# Side-chain changes in a minibinder against a GNAT family acetyltransferase

The target was a GNAT family N-acetyltransferase from Erysipelothrix.

Target sequence: MKLERVVYPMIRHATLEDLNILLDLDNDIEYSEMENIIKLERVLVYENEDKLIGWLRYNMFWDHIPFLNKLYILKPYRNKGIGLELMNYWETELRAMGHYLAMTSSLAEESAQHFYRKLEYQDAGSFVLPGENLEIIFVKQLGQV

Starting binder sequence: MSEEEVEEIEEQVREIMIELRALRRQLDQMEANGSSPDDIEEIREIIDILQFRKNMLIRMLMQ

This is the structural model for those sequences.
Amino acid sequence: MKLERVVYPMIRHATLEDLNILLDLDNDIEYSEMENIIKLERVLVYENEDKLIGWLRYNMFWDHIPFLNKLYILKPYRNKGIGLELMNYWETELRAMGHYLAMTSSLAEESAQHFYRKLEYQDAGSFVLPGENLEIIFVKQLGQV
Amino acid sequence: MSEEEVEEIEEQVREIMIELRALRRQLDQMEANGSSPDDIEEIREIIDILQFRKNMLIRMLMQ
């Protein structure tokens, strides 16, 4: 299909070409870990007009359950449904890969918990790391088991 | 959409993901080896087409 670039935002896996840009934007992960999860295809980027404006990265809880570690949208682009679109894309891709569970977590006092509850994530426990506030663990069943 | 139709689309998504992985690895090697710009661009175009098709299939599944 040849469209003029009717601008559909593009969700794709990050490549190593994205590594430095992502490290500049994401202060919560070390270089070697970002490199590793990009190679494992565990980073999704949201592009608009060739600009990276959001990303999602996950790893594997118990080595086989996708666990979302970061969902971030640049401030000017928030509250436009981009986070929802990234999550829906991620969950759909996971289901196509044969995963039937997805997990994440959020601090109890952060508004992010309401976002995950709206996406039908359910409480599955909690933990407290030393010196930190309560973290809620969320789980969602992807499609019919 | 029936469960069978969903499974068929999911298989197509998986197949595209495998092919994209291989093409990106190939592209990395071509760039490291100094392949011609025309050959590199051809692979990039194939990657773009497959990525677009995958996104269309994902959007069908999301409905």

All structures and outcomes described here were computed predictions, not laboratory measurements.

1. The first candidate carried N55L, in the binder's second helix, where asparagine had hydrogen-bonded to the target's Y89 and I11 backbone. The prediction was impaired binding, and the starting design remained the parent sequence. Leucine lay against target M10, I11 and Y89, but the binder shifted and lost contacts with target R12, T92 and A96. Nonpolar contact apparently could not replace the hydrogen bonding that positioned the helix.

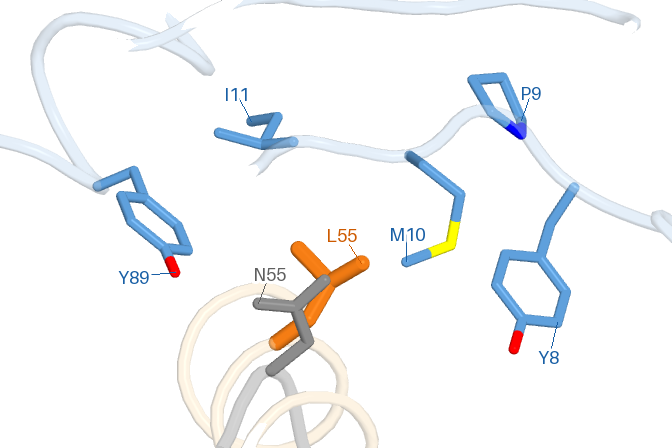
N55L with target Y8, P9, M10, I11 and Y89, showing the old side chain in gray, the new in orange and target residues in blue. These views use one predicted model apiece and draw its polar contacts as dashes; the text counts only contacts that most of the models share.

2. E10K reversed the charge of a first-helix glutamate that had formed a salt bridge with target R95 and touched A96. With this change, the binder was predicted to bind as before, and E10 was kept. Lysine rested against the same residues without the salt bridge, suggesting that the charge pair contributed little.

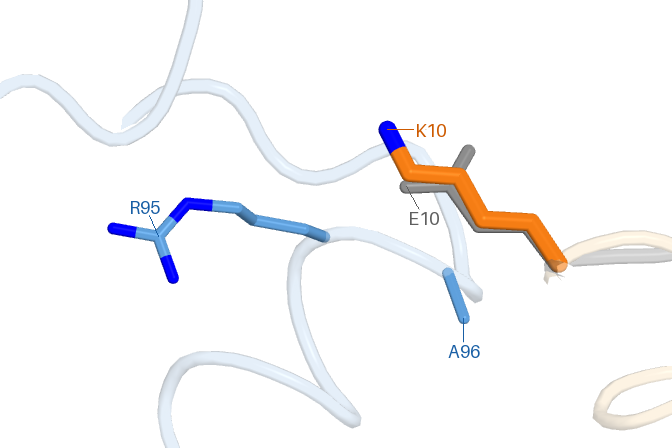
E10K with target R95 and A96.

3. E10F put an aromatic ring in place of the same glutamate beside target R95 and A96. Predicted binding ended up about level with the parent sequence, which stood. The ring reached target T92 as well as R95 and A96, but this gain may have been offset by losing the salt bridge and the hydrogen bond from binder R14 to the target's A96 backbone.

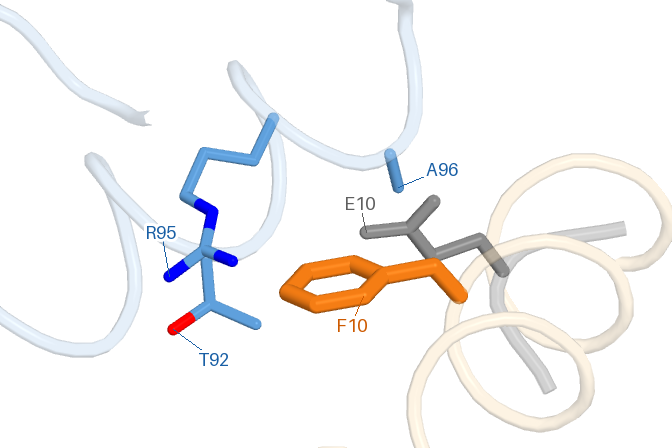
E10F with target T92, R95 and A96.

4. R21S shortened a first-helix arginine that had leaned on target E41 and formed a salt bridge with it. The prediction, in a word, was better, and R21S entered the parent sequence. Serine hydrogen-bonded to the same glutamate, perhaps satisfying it without the cost of immobilizing a long, flexible side chain.

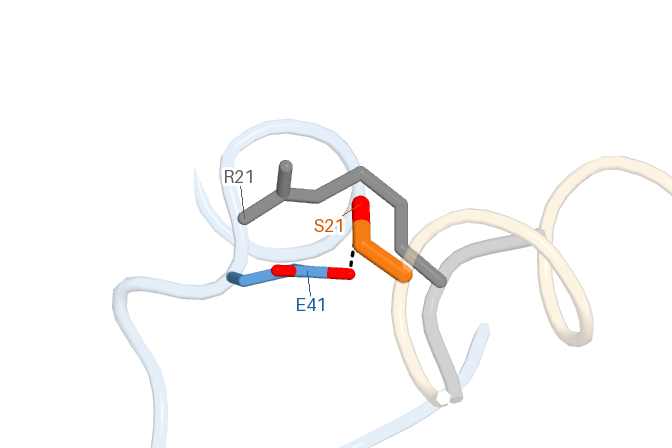
R21S with target E41.

5. L61P replaced a leucine near the end of the second helix that had rested on target T92. The model indicated severely impaired binding, and the change was discarded. No reliable bound arrangement emerged, so new contacts could not be assigned. Proline lacks a backbone amide hydrogen and probably disturbed the helix while also removing the leucine's contact.

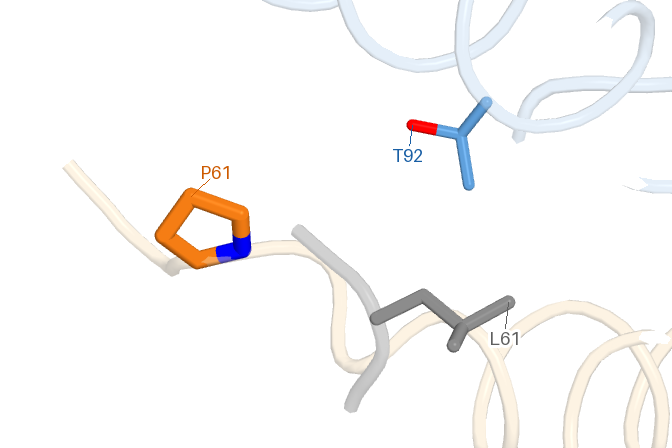
L61P, superimposed on the parent sequence's pose, with target T92.

6. P37R altered a proline at the start of the second helix that had made no lasting contact with the target. With arginine in place, the binder was expected to bind as before, and P37 stayed. Arginine found no stable partner either, probably because the position lay away from the interface.

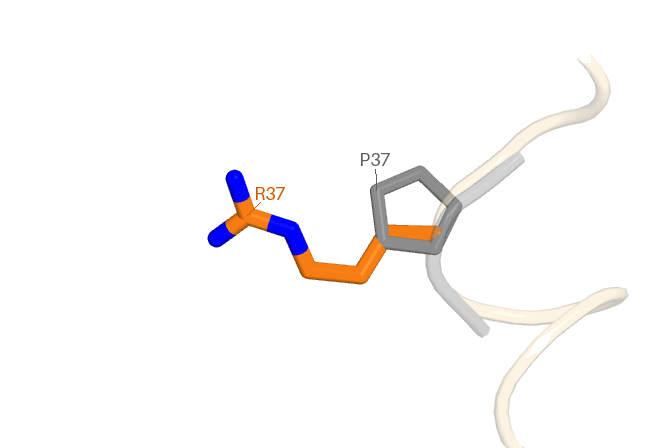
P37R, with no target residue near enough to be drawn.

7. D48N removed the charge from a second-helix aspartate that had no consistent partner on the target. Modelled binding came out about the same, and the change was not retained. Asparagine was equally unengaged, suggesting that this charge mattered little.

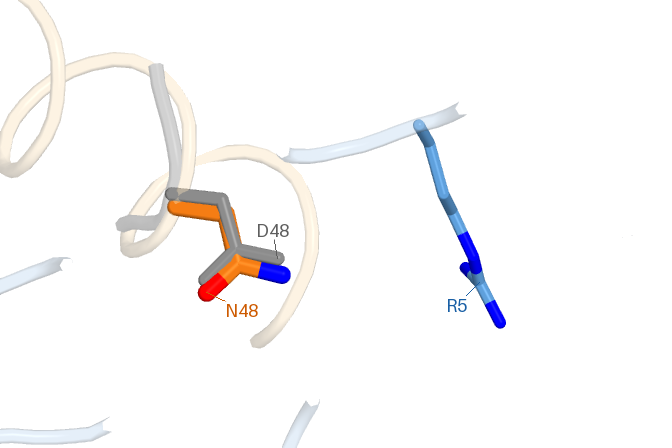
D48N with target R5.

8. E41D shortened the binder's own E41, a second-helix residue without persistent target contact. The predicted effect was neutral, leaving the parent sequence as it was. Aspartate kept the charge and likewise stayed free of the target.

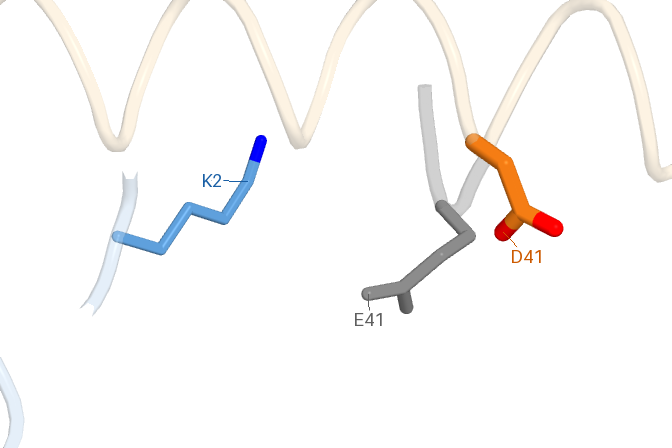
Binder change E41D with target K2.

9. E10Y again replaced the glutamate that paired with target R95 and touched A96, now in a binder carrying S21. The model indicated improved binding, and Y10 was carried forward. Tyrosine lay across target T92, R95 and A96 and hydrogen-bonded to R95. Binder R14 exchanged its hydrogen bond to target A96 for packing, while binder M62 left target T92. The ring, its hydroxyl or both may have helped; the earlier phenylalanine belonged to a different parent sequence and could not settle the question.

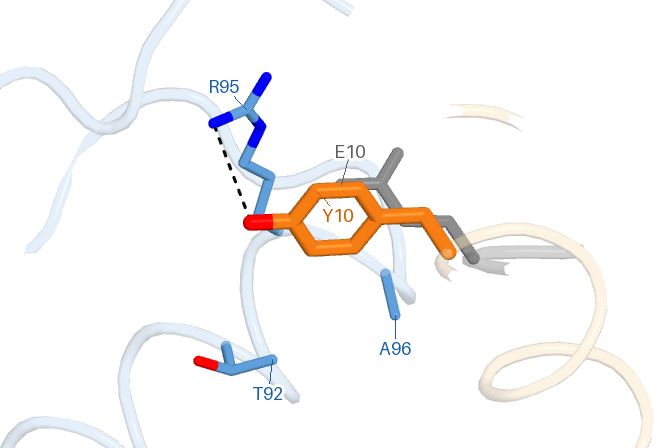
E10Y with target T92, R95 and A96.

10. D48F placed a large hydrophobic group where the second-helix aspartate had been unengaged. Once it was introduced, the binder was predicted to bind as before, and D48 was kept. The ring made no lasting target contact, although its neighbors rearranged. Binder Q51 and N55 lost their hydrogen bonds to target Y89, while binder K54, N55 and R59 gained contacts with target Y89, M10 and the P9 backbone, respectively. These shifts may have balanced.

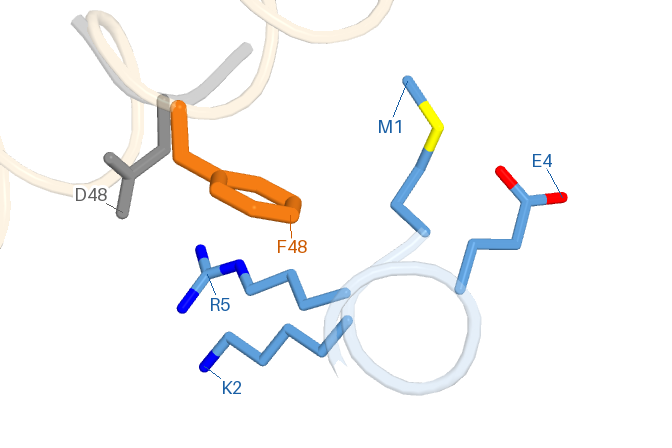
D48F with target M1, K2, E4 and R5.

11. Y10F removed the hydroxyl from the tyrosine that covered target T92, R95 and A96 and hydrogen-bonded to R95. Computed binding ended up much the same, and Y10 remained. Phenylalanine preserved the packing without the hydrogen bond, so the hydroxyl appeared dispensable. The contacts did not explain why E10F had earlier brought no gain.

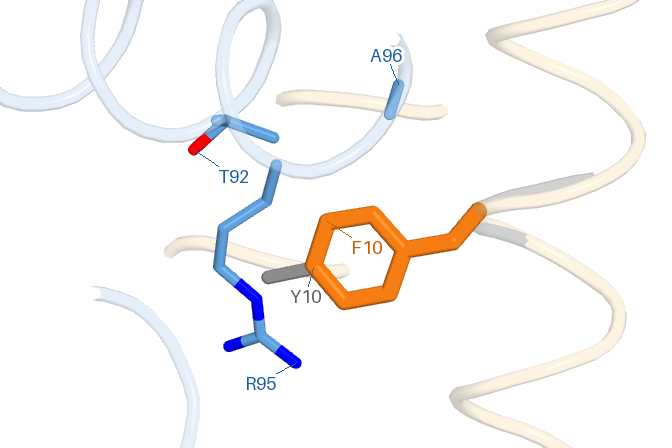
Y10F with target T92, R95 and A96.

12. F52S removed a second-helix ring that had not consistently touched the target. In short, the prediction was neutral, and F52 stayed. Serine made no stable contact either, and binder Q51 lost its packing against target M10 at no evident cost.

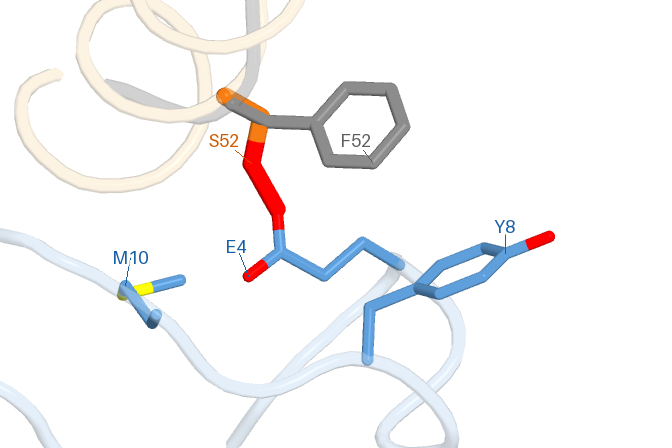
F52S with target E4, Y8 and M10.

13. L61D introduced a negative charge where leucine had lain against target T92. The prediction was greatly impaired binding, and the change was rejected. Aspartate hydrogen-bonded to that threonine and binder K54 gained contact with target Y89, but binder Y10 lost its hydrogen bond to target R95 and its contact with A96. Together with L61P, this suggested a need for a hydrophobic, helix-favoring side chain that a new hydrogen bond could not meet.

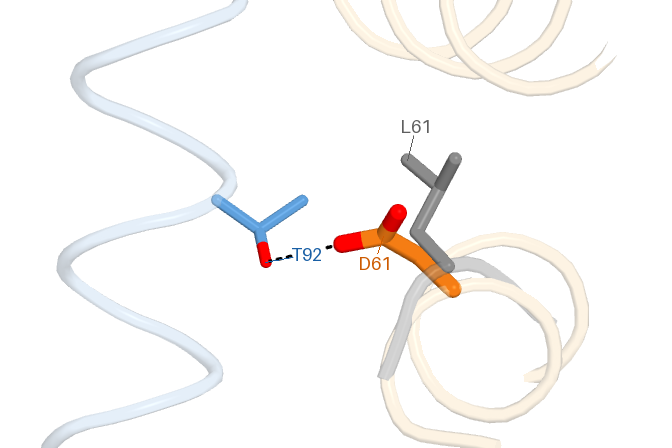
L61D with target T92.

14. N55S substituted a shorter polar residue for the asparagine bonded to the target's Y89 and I11 backbone. With serine there, the binder was predicted to bind more loosely, so N55 was retained. Serine still hydrogen-bonded to target Y89 but no longer to I11. Among other rearrangements, binder Q51 lost its contacts with target M10 and Y89. Leucine had also forfeited the backbone bond, whereas D48F had removed the Y89 bond without penalty, so the link to target I11 seemed the more important.

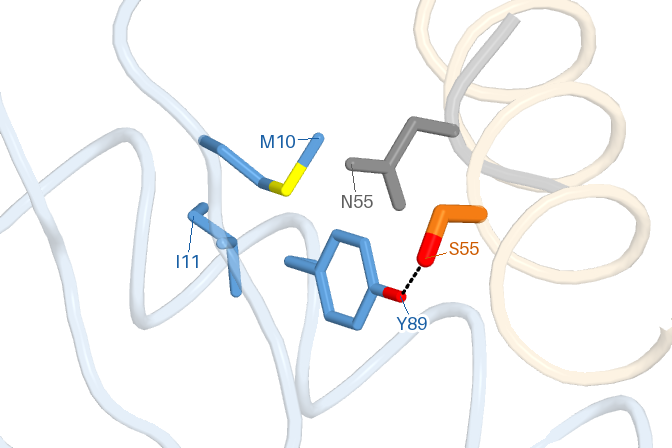
N55S with target M10, I11 and Y89.

15. E31F replaced a first-helix glutamate that had sat close to the like charge of target E17. The binder ended up with about the same predicted affinity, and E31 was kept. Phenylalanine only grazed target E17, while binder Y10 gained contact with target V145 and lost its hydrogen bond to R95. Any repulsion between the glutamates had probably been mild.

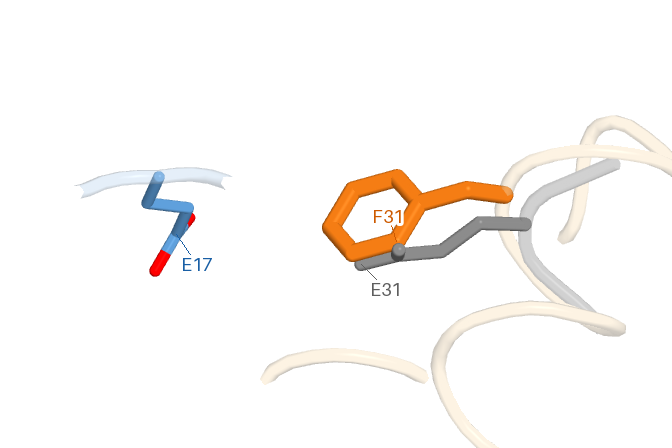
E31F with target E17.

16. D28Y put tyrosine at a first-helix position where aspartate had held no regular contact with the target. Summed up in a word, the predicted result was better, and the change was adopted. Tyrosine settled against target L16, binder M62 gained contact with target Y89, and binder Y10 lost its hydrogen bond to target R95. The ring probably helped by extending the interface onto a hydrophobic surface that the short, charged aspartate could not use.

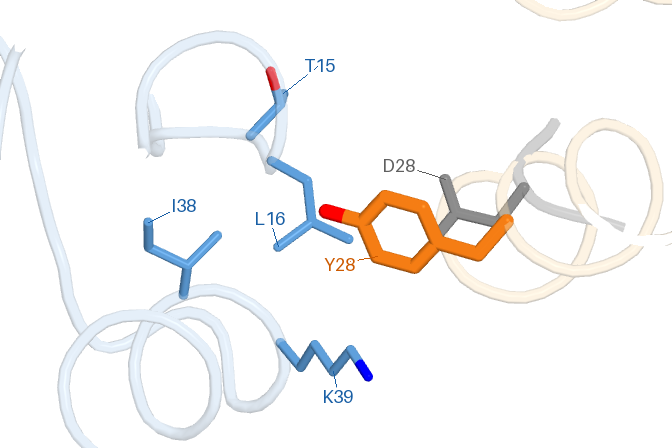
D28Y with target T15, L16, I38 and K39.

The best design overall carried E10Y/R21S/D28Y. Its interface was modelled with confidence, and it was predicted to bind far better than the starting design.

Final binder sequence: MSEEEVEEIYEQVREIMIELSALRRQLYQMEANGSSPDDIEEIREIIDILQFRKNMLIRMLMQ

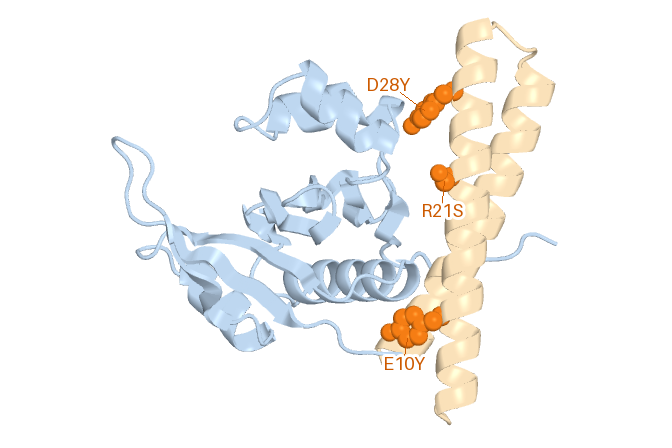
The whole final complex, with the target in pale blue, the binder in pale orange and the side chains changed by E10Y/R21S/D28Y as orange spheres.

On the binder's second helix, the predictions favored keeping N55, whose amide reached the target's I11 backbone, and hydrophobic L61 against target T92. Around them, binder Q51 also bonded to that backbone, I58 and M62 covered the surface around target Y89, and binder R44, K54 and R59 paired with target E17, E93 and E85, respectively. These surrounding positions were never varied, so their individual worth remained unknown.

On the first helix, the predictions favored an aromatic ring at position 10 against target R95 and A96, a small hydrogen-bonding serine at 21 facing target E41, and tyrosine at 28 against target L16. The changes tried at binder positions 31, 37, 41, 48 and 52 made no firm target contact of their own and brought no predicted gain. The changes to avoid, as modelled, were leucine or serine at binder position 55 and, above all, proline or aspartate at 61.